# Side-chain swaps in a minibinder against an integron integrase

The target was an integron integrase from Cellvibrionales.

Target sequence: MDDIRHHIPERPARFIDQLRYHIRSVGLSYPTEQTYVYWVKHFIYFHNKQHPKDLGARHIKAFLSHLAINRHCAVATQKVALNALIYLYRRFFGLALEDASTRFKAIAGGL

Starting minibinder sequence: SISEEVAKLLFMDGKEAIKKLREMYKKGKISSSPPDLFVFAVRAIRMPPKEAEEFKKIVIDYLKEKGAEKAIKAFEKDIEEHKKINKEF

A model of the two together, with the target as the first chain:
């Protein structure tokens, strides 16, 4: 079966495993889990592997600009990447993205 | 748009994505544009090796049919970059 789920420990210690656990716990599909995990990895990689809790809306904007300008990603793909990062900060971290843009601030509801 | 249809591949399982890509090939809807090749590469690196090779072959065969040799190189480069990113974590 080509949809064999990535195994995660019962009490995951690694950041990406914790993210996978959270995505599964809220009932998102495995293709969605794989997509969100990939974009979070790409975001971290772009920012010199800094932990995303130390990054914020400014860094999301820089990453989306990089995707648009340097990687020539279509708007549809940029929206996918944005949704993954919104999930990371709002749903997983429980953080507001107040410094990013009016769009992120409105979505975050002042968290 | 073709880019919106391509982005949907990211939310399909591997068998669905290959089936969809074959349908796009038949309809001439596979694109040689950098934005779409980027997404094809992302989708391919998430598959088991046998399915990844099948998915990649469909894209490359289409690009060969269109004579898009630069696009083939770009696609292969994107795959290697996405693999590197995916391995980091």
């Amino acid at each position: 079966m080509d949809d064999i789920r990535h195994h995660i420990p019962e009490r995951p210690a690694r950041f990406i495993d914790q993210l996978r656990y959270h995505i599964r716990s809220v009932g998102l599909s495995y293709p969605t889990e794989q997509t969100y995990v990939y974009w979070v990895k790409h975001f971290i990689y772009f920012h010199n592997k800094q932990h995303p809790k130390d990054l914020g809306a400014r860094h999301i904007k820089a990453f989306l600009s990089h995707l648009a300008i340097n990687r020539h990603c279509a708007v549809a793909t940029q929206k996918v990447a944005l949704n993954a990062l919104i999930y990371l900060y709002r749903r997983f971290f429980g953080l507001a993205l107040e410094d990013a843009s009016t769009r992120f601030k409105a979505i975050a509801g002042g968290l | 748009s073709i880019s919106e249809e391509v982005a949907k591949l990211l939310f399909m399982d591997g068998k669905e994505a290959i089936k969809k890509l074959r349908e796009m090939y038949k309809k001439g809807k596979i694109s040689s544009s950098p934005p779409d090749l980027f997404v094809f590469a992302v989708r391919a690196i998430r598959m088991p090796p046998k399915e990844a090779e099948e998915f990649k072959k469909i894209v490359i065969d289409y690009l060969k049919e269109k004579g898009a040799e630069k696009a083939i190189k770009a696609f292969e480069k994107d795959i290697e970059e996405h693999k590197k990113i995916n391995k980091e974590f």

All structures and outcomes described here are computational predictions, and none has been tested by experiment.

## Phenylalanine 38 to leucine

Swapping phenylalanine 38 to leucine, in the binder's third helix, produced a large predicted loss. Phe38 had rested against target Trp39, Arg71 and Cys73, whereas leucine kept only Arg71. Small contacts appeared elsewhere, but binder Asn86 lost a backbone hydrogen bond to target Lys41. Leucine probably could not fill a site suited to a broad ring. The starting sequence remained the working design, the best so far and the basis for the next trial.

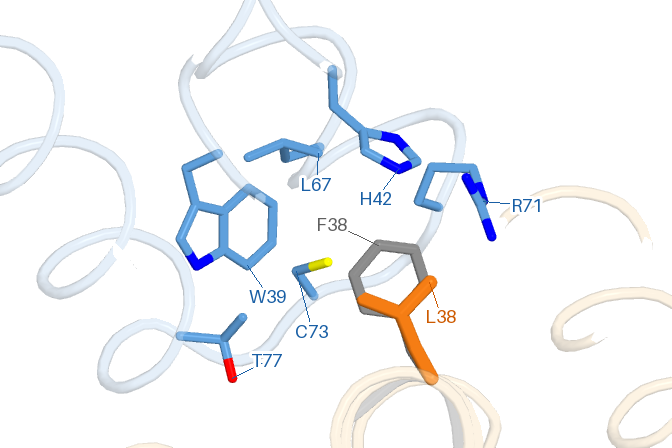
Phenylalanine 38 to leucine, with the old side chain in gray, the new one in orange and target residues, including Trp39, Arg71 and Cys73, in blue. Throughout, dashed lines are the polar contacts of just the one model drawn; only those that persist from model to model count as bonds in the text.

## Phenylalanine 11 to leucine

In the first helix, phenylalanine 11 to leucine is expected to leave affinity about the same. The ring had touched target Thr32, Thr35 and Val80, while leucine reached only Thr35, and binder Phe38 gained a contact with target His42. An aromatic ring seemed dispensable here, but the swap was not kept.

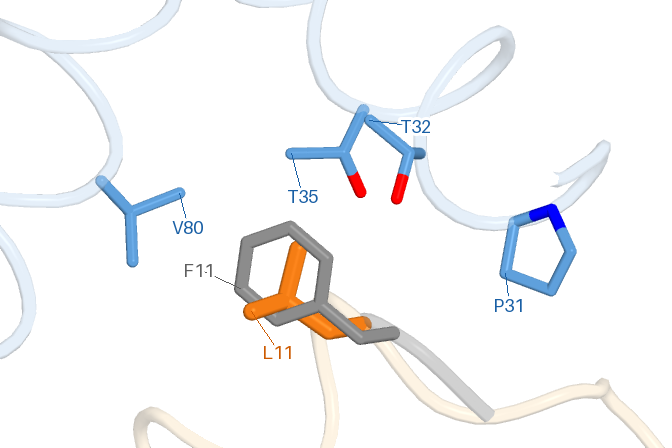
Phenylalanine 11 to leucine, beside target Thr32, Thr35 and Val80.

## Leucine 10 to glutamine

Changing leucine 10 to glutamine, also in the first helix, made no appreciable predicted difference. Glutamine retained the backbone hydrogen bond to target Thr35, leaned against that residue and added a hydrogen bond to target Trp39. Binder Arg46, however, lost its bond to the backbone of target Pro31, which may have offset the addition. Leu10 stayed.

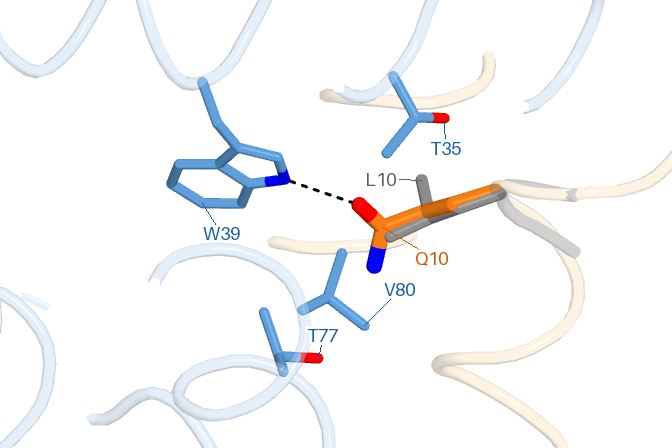
Leucine 10 to glutamine, with target Thr35 and Trp39.

## Glutamate 4 to glutamine and aspartate 78 to asparagine

Together, glutamate 4 to glutamine in the first helix and aspartate 78 to asparagine in the fifth are expected to hurt binding. Position 4 only grazed target Ala76 in either form. Asp78 had made a salt bridge with target Arg71, which the neutral asparagine scarcely touched. The missing charge pair was the likelier cause, although neither swap was tried alone. Both were dropped.

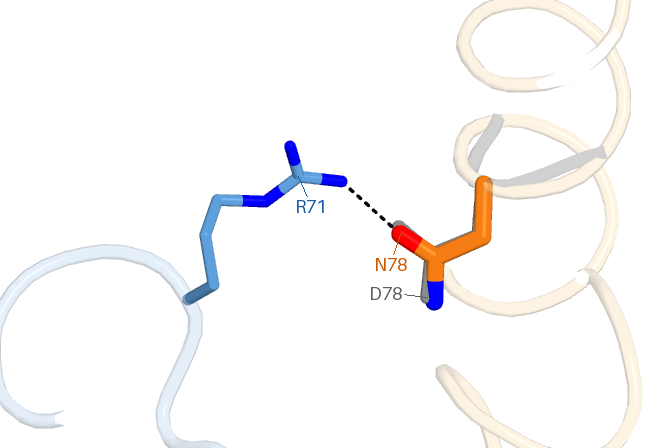
Aspartate 78 to asparagine, next to target Arg71.

## Valine 42 to isoleucine

The third-helix swap of valine 42 to isoleucine is expected to enhance affinity. Valine had contacted target Tyr38, and isoleucine extended to target Trp39 as well, while binder Ile85 also came against Tyr38. The extra carbon plausibly filled space beside the two aromatic rings while preserving valine's branched shape. Ile42 entered the working design.

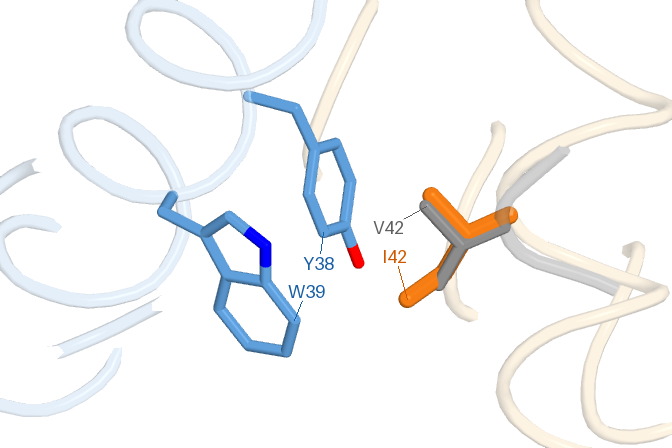
Valine 42 to isoleucine, with target Tyr38 and Trp39.

## Glutamate 4 to aspartate

Shortening glutamate 4 to aspartate is expected neither to help nor to hurt. Both acids merely brushed target Ala76, so side-chain length probably mattered little at this edge of the interface. The working design kept Glu4.

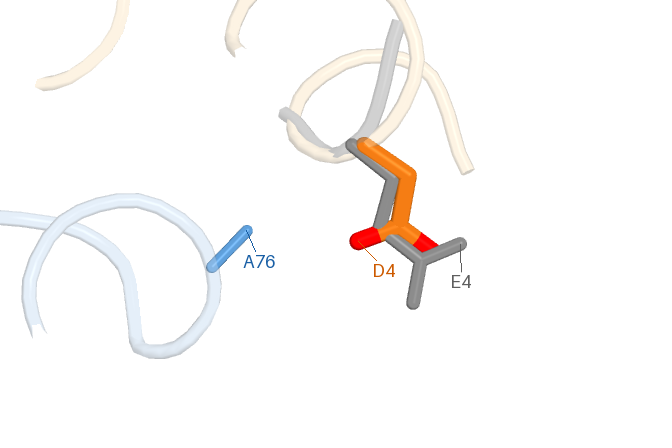
Glutamate 4 to aspartate, near target Ala76.

## Valine 39 to tyrosine and proline 48 to asparagine

A trial combining valine 39 to tyrosine, in the third helix, with proline 48 to asparagine, in the following loop, gave a large predicted loss. Val39 had sat against target Thr77, and Pro48 had hardly reached target Asp3. The variant could not be placed reliably on the target, so its contacts were unknown. Tyrosine may have been too bulky, though removing proline could also have loosened the loop. Neither swap was retained.

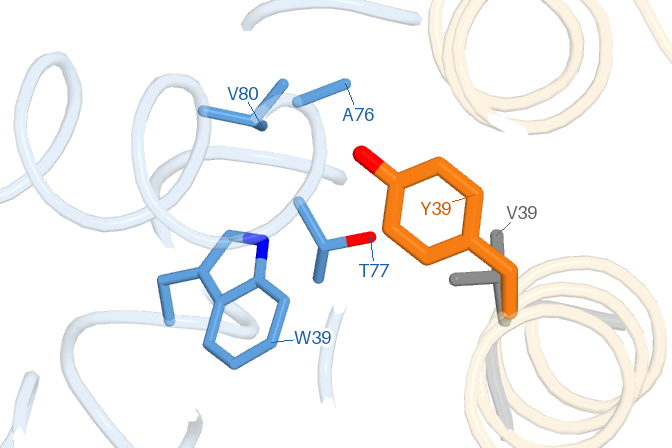
Valine 39 to tyrosine, with target Trp39, Ala76, Thr77 and Val80.

## Glutamate 81 to serine

Swapping glutamate 81 to serine, in the fifth helix, left predicted binding essentially unchanged. The salt bridge to target Arg71 disappeared, and serine found no lasting partner. Binder Asp78 also paired with that arginine and may have been sufficient alone. The working design was unaltered.

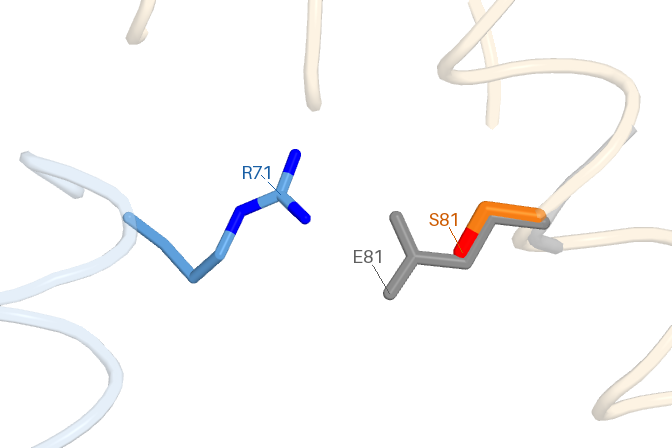
Glutamate 81 to serine, beside target Arg71.

## Phenylalanine 89 to glutamine

At the binder's C-terminus, phenylalanine 89 to glutamine brought neither a predicted gain nor a loss. The ring had lain against target Lys41 and Ile44, whereas glutamine only skimmed target Arg14 and Ile16. Binder Asn86 also lost a hydrogen bond to target Lys41, and binder Pro35 a contact with target Cys73. The contacts did not explain why this cost so little. Phe89 was retained.

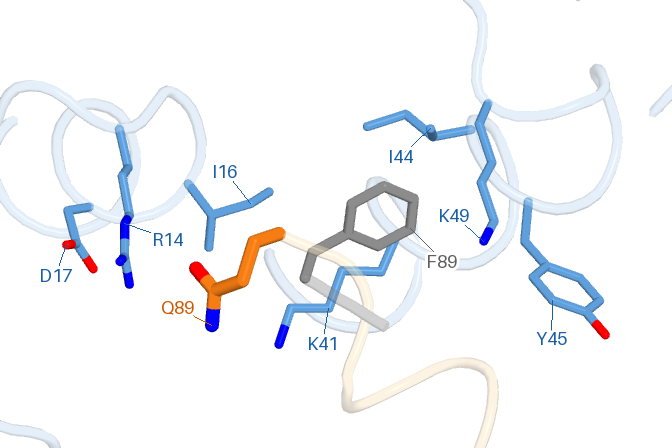
Phenylalanine 89 to glutamine, among target Arg14, Ile16, Lys41 and Ile44.

## Aspartate 13 to proline and phenylalanine 38 to tyrosine

Pairing aspartate 13 to proline, in the loop after the first helix, with phenylalanine 38 to tyrosine is expected to have little net effect. Proline removed a negative charge near target Asp2 and touched target Pro31. Tyrosine held on to target Arg71 and Cys73 but lost Trp39. The contrast with leucine suggested that position 38 favored a ring, although opposing effects of the two swaps could have cancelled. Neither was carried forward.

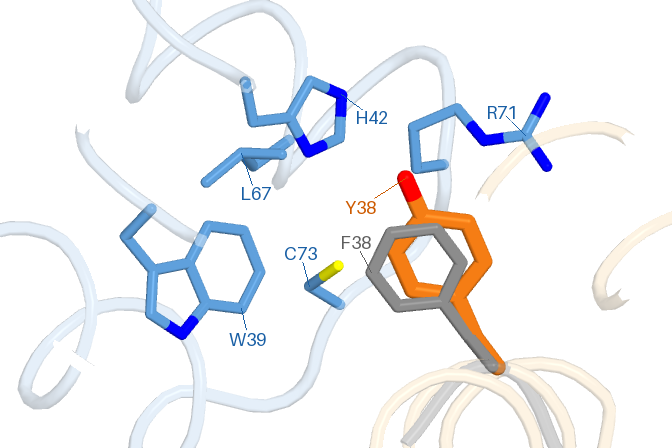
Phenylalanine 38 to tyrosine, with target Trp39, Arg71 and Cys73.

## Valine 39 to glutamine

Changing valine 39 to glutamine is expected to reduce affinity sharply. Glutamine kept valine's contact with target Thr77 and added a hydrogen bond to it, while binder Pro35 and Phe38 gained contacts with target Ala74 and Thr77, respectively. These additions did not account for the result. A long polar side chain may have been costly to accommodate in a confined space, and the swap was rejected.

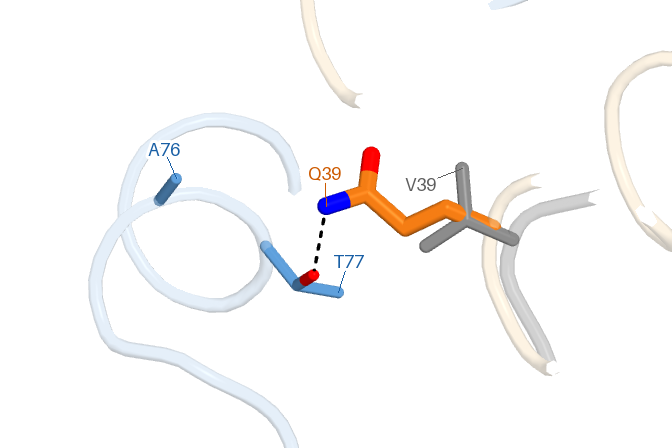
Valine 39 to glutamine, beside target Ala76 and Thr77.

## Valine 39 to serine

With valine 39 to serine, predicted affinity stayed about level. Serine replaced valine's packing against target Thr77 with a hydrogen bond, and a few contacts shifted elsewhere. Because serine and glutamine both bonded to Thr77 yet fared so differently, size seemed to matter more than polarity, a reading that also fitted the tyrosine trial. Val39 remained.

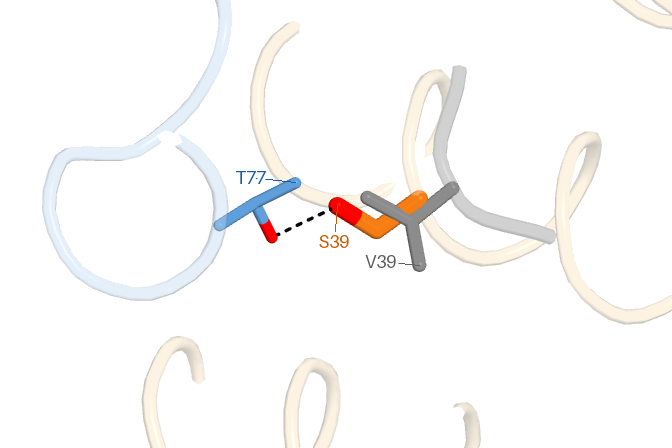
Valine 39 to serine, next to target Thr77.

## Glycine 14 to serine

Swapping glycine 14 to serine, at the start of the second helix, is expected to help. Glycine had made a backbone hydrogen bond to target Asp3; serine preserved it and added another through its side chain. A hydroxyl is a good partner for an acidic residue, and serine may also have steadied the backbone. The working design now carried Ser14 alongside Ile42.

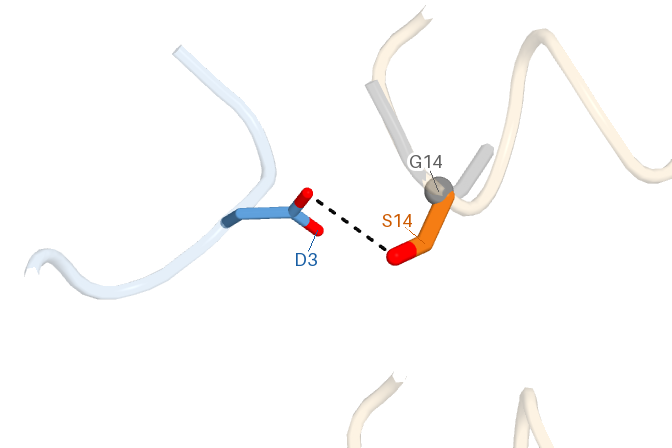
Glycine 14 to serine, with target Asp3.

## Leucine 10 to asparagine and phenylalanine 89 to methionine

Leucine 10 to asparagine, made together with phenylalanine 89 to methionine, resulted in a predicted loss. Asparagine kept the backbone hydrogen bond to target Thr35. Methionine maintained contact with target Lys41 and Ile44, reached Tyr45 and formed a backbone hydrogen bond to Arg14, while binder Glu88 lost its packing against target Lys49. The contacts offered no clear cause, and both positions had tolerated glutamine, so neither swap could be singled out. Both were discarded.

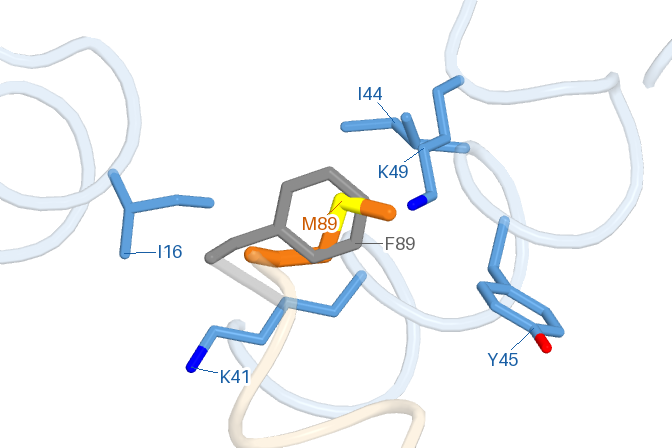
Phenylalanine 89 to methionine, among target Lys41, Ile44, Tyr45 and Lys49.

## Lysine 15 to tyrosine

In the second helix, lysine 15 to tyrosine is expected to make little difference. Lysine had no persistent target contact in the working design, and tyrosine only brushed target Met1. The position probably offered a ring too little surface to cover, and Lys15 stayed.

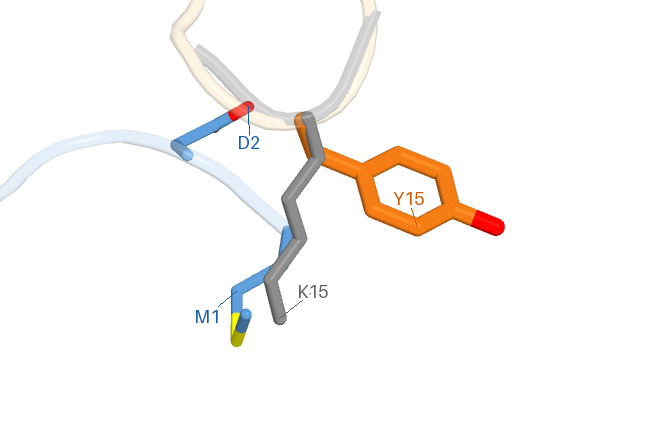
Lysine 15 to tyrosine, near target Met1 and Asp2.

## Aspartate 13 to glutamate and proline 35 to glycine

Combining aspartate 13 to glutamate with the third-helix swap of proline 35 to glycine yielded a predicted gain. Asp13 had sat near the like charges of target Asp2 and Asp3. Glutamate remained close to both, but it also packed against target Asp2 and Pro31, hydrogen-bonded to the Asp3 backbone and formed a salt bridge with target Arg5.

Glycine largely gave up proline's contact with target His72, which binder Pro34 took over, and binder Phe38 gained target His42 and Leu67. Glutamate's longer reach, a resettling of the third helix or both may have been responsible. The pair joined the working design.

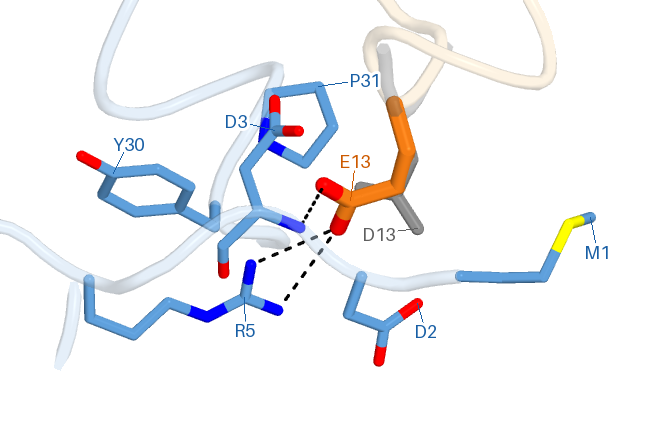
Aspartate 13 to glutamate, with target Asp2, Asp3, Arg5 and Pro31.

## Glutamate 13 to arginine and lysine 15 to valine

Glutamate 13 to arginine, together with lysine 15 to valine, is expected to leave binding much as it was. Arginine gave up glutamate's salt bridge and hydrogen bond and only grazed target Met1, Asp3 and Pro31. Valine lost lysine's faint contact with target Met1, and binder Ser14 lost its backbone bond to target Asp3. Relief of repulsion near the target's acidic N-terminus may have balanced these losses. Neither swap was adopted.

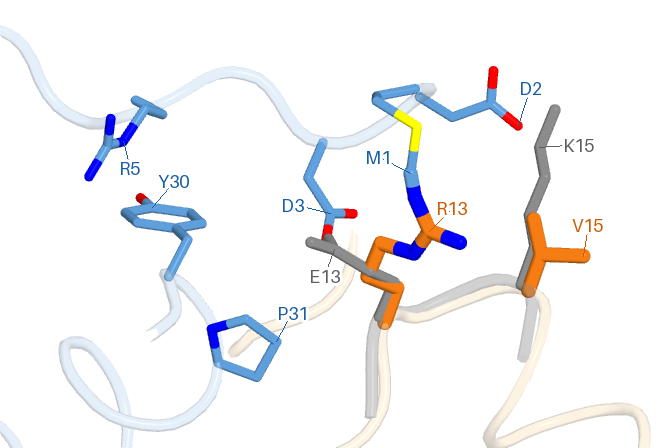
Glutamate 13 to arginine and lysine 15 to valine, with target Met1, Asp3, Arg5 and Pro31.

## The final design and what the predictions favor

The best design carried four swaps: aspartate 13 to glutamate, glycine 14 to serine, proline 35 to glycine and valine 42 to isoleucine. It showed a large predicted gain over the start, and its interface was modelled with confidence.

Final sequence: SISEEVAKLLFMESKEAIKKLREMYKKGKISSSPGDLFVFAIRAIRMPPKEAEEFKKIVIDYLKEKGAEKAIKAFEKDIEEHKKINKEF

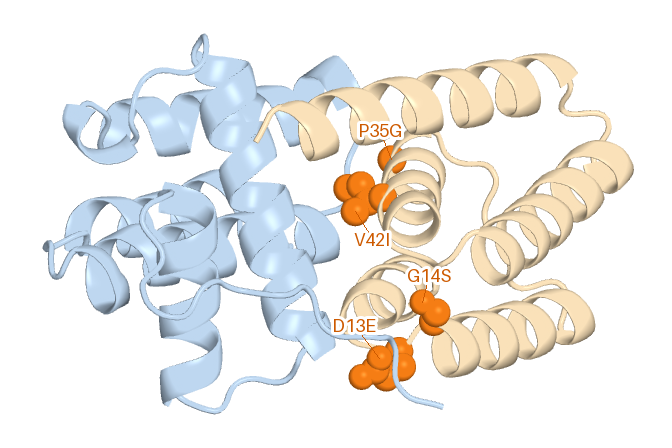
The whole final complex, with the target in pale blue, the binder in pale orange and the side chains that differ from the start as orange spheres.

The predictions favor a closely fitted third helix. On the binder, this means an aromatic ring at position 38 against target Trp39, Arg71 and Cys73, a small residue at 39 facing target Thr77, and isoleucine at 42 against target Tyr38 and Trp39. Toward the target's N-terminus they favor serine at binder position 14, bonded to target Asp3. Glutamate at 13 and glycine at 35 are supported only as a pair. An acid opposite target Arg71 appears more valuable at binder position 78 than at 81.

Binder Arg46, against target Pro31, Gln34 and Thr35, and binder His82, Ile85 and Asn86, around target Tyr38 and Lys41, also carried the modelled interface but were never varied. Binder positions 4, 10, 11, 15, 81 and 89 each tolerated a single swap without predicted benefit.

The predictions argue against leucine at binder position 38, long or bulky side chains at 39, asparagine at 10 combined with methionine at 89, and probably removal of the charge at 78. They favor an added hydrogen bond only in some places, apparently where the side chain making it also fits the available space.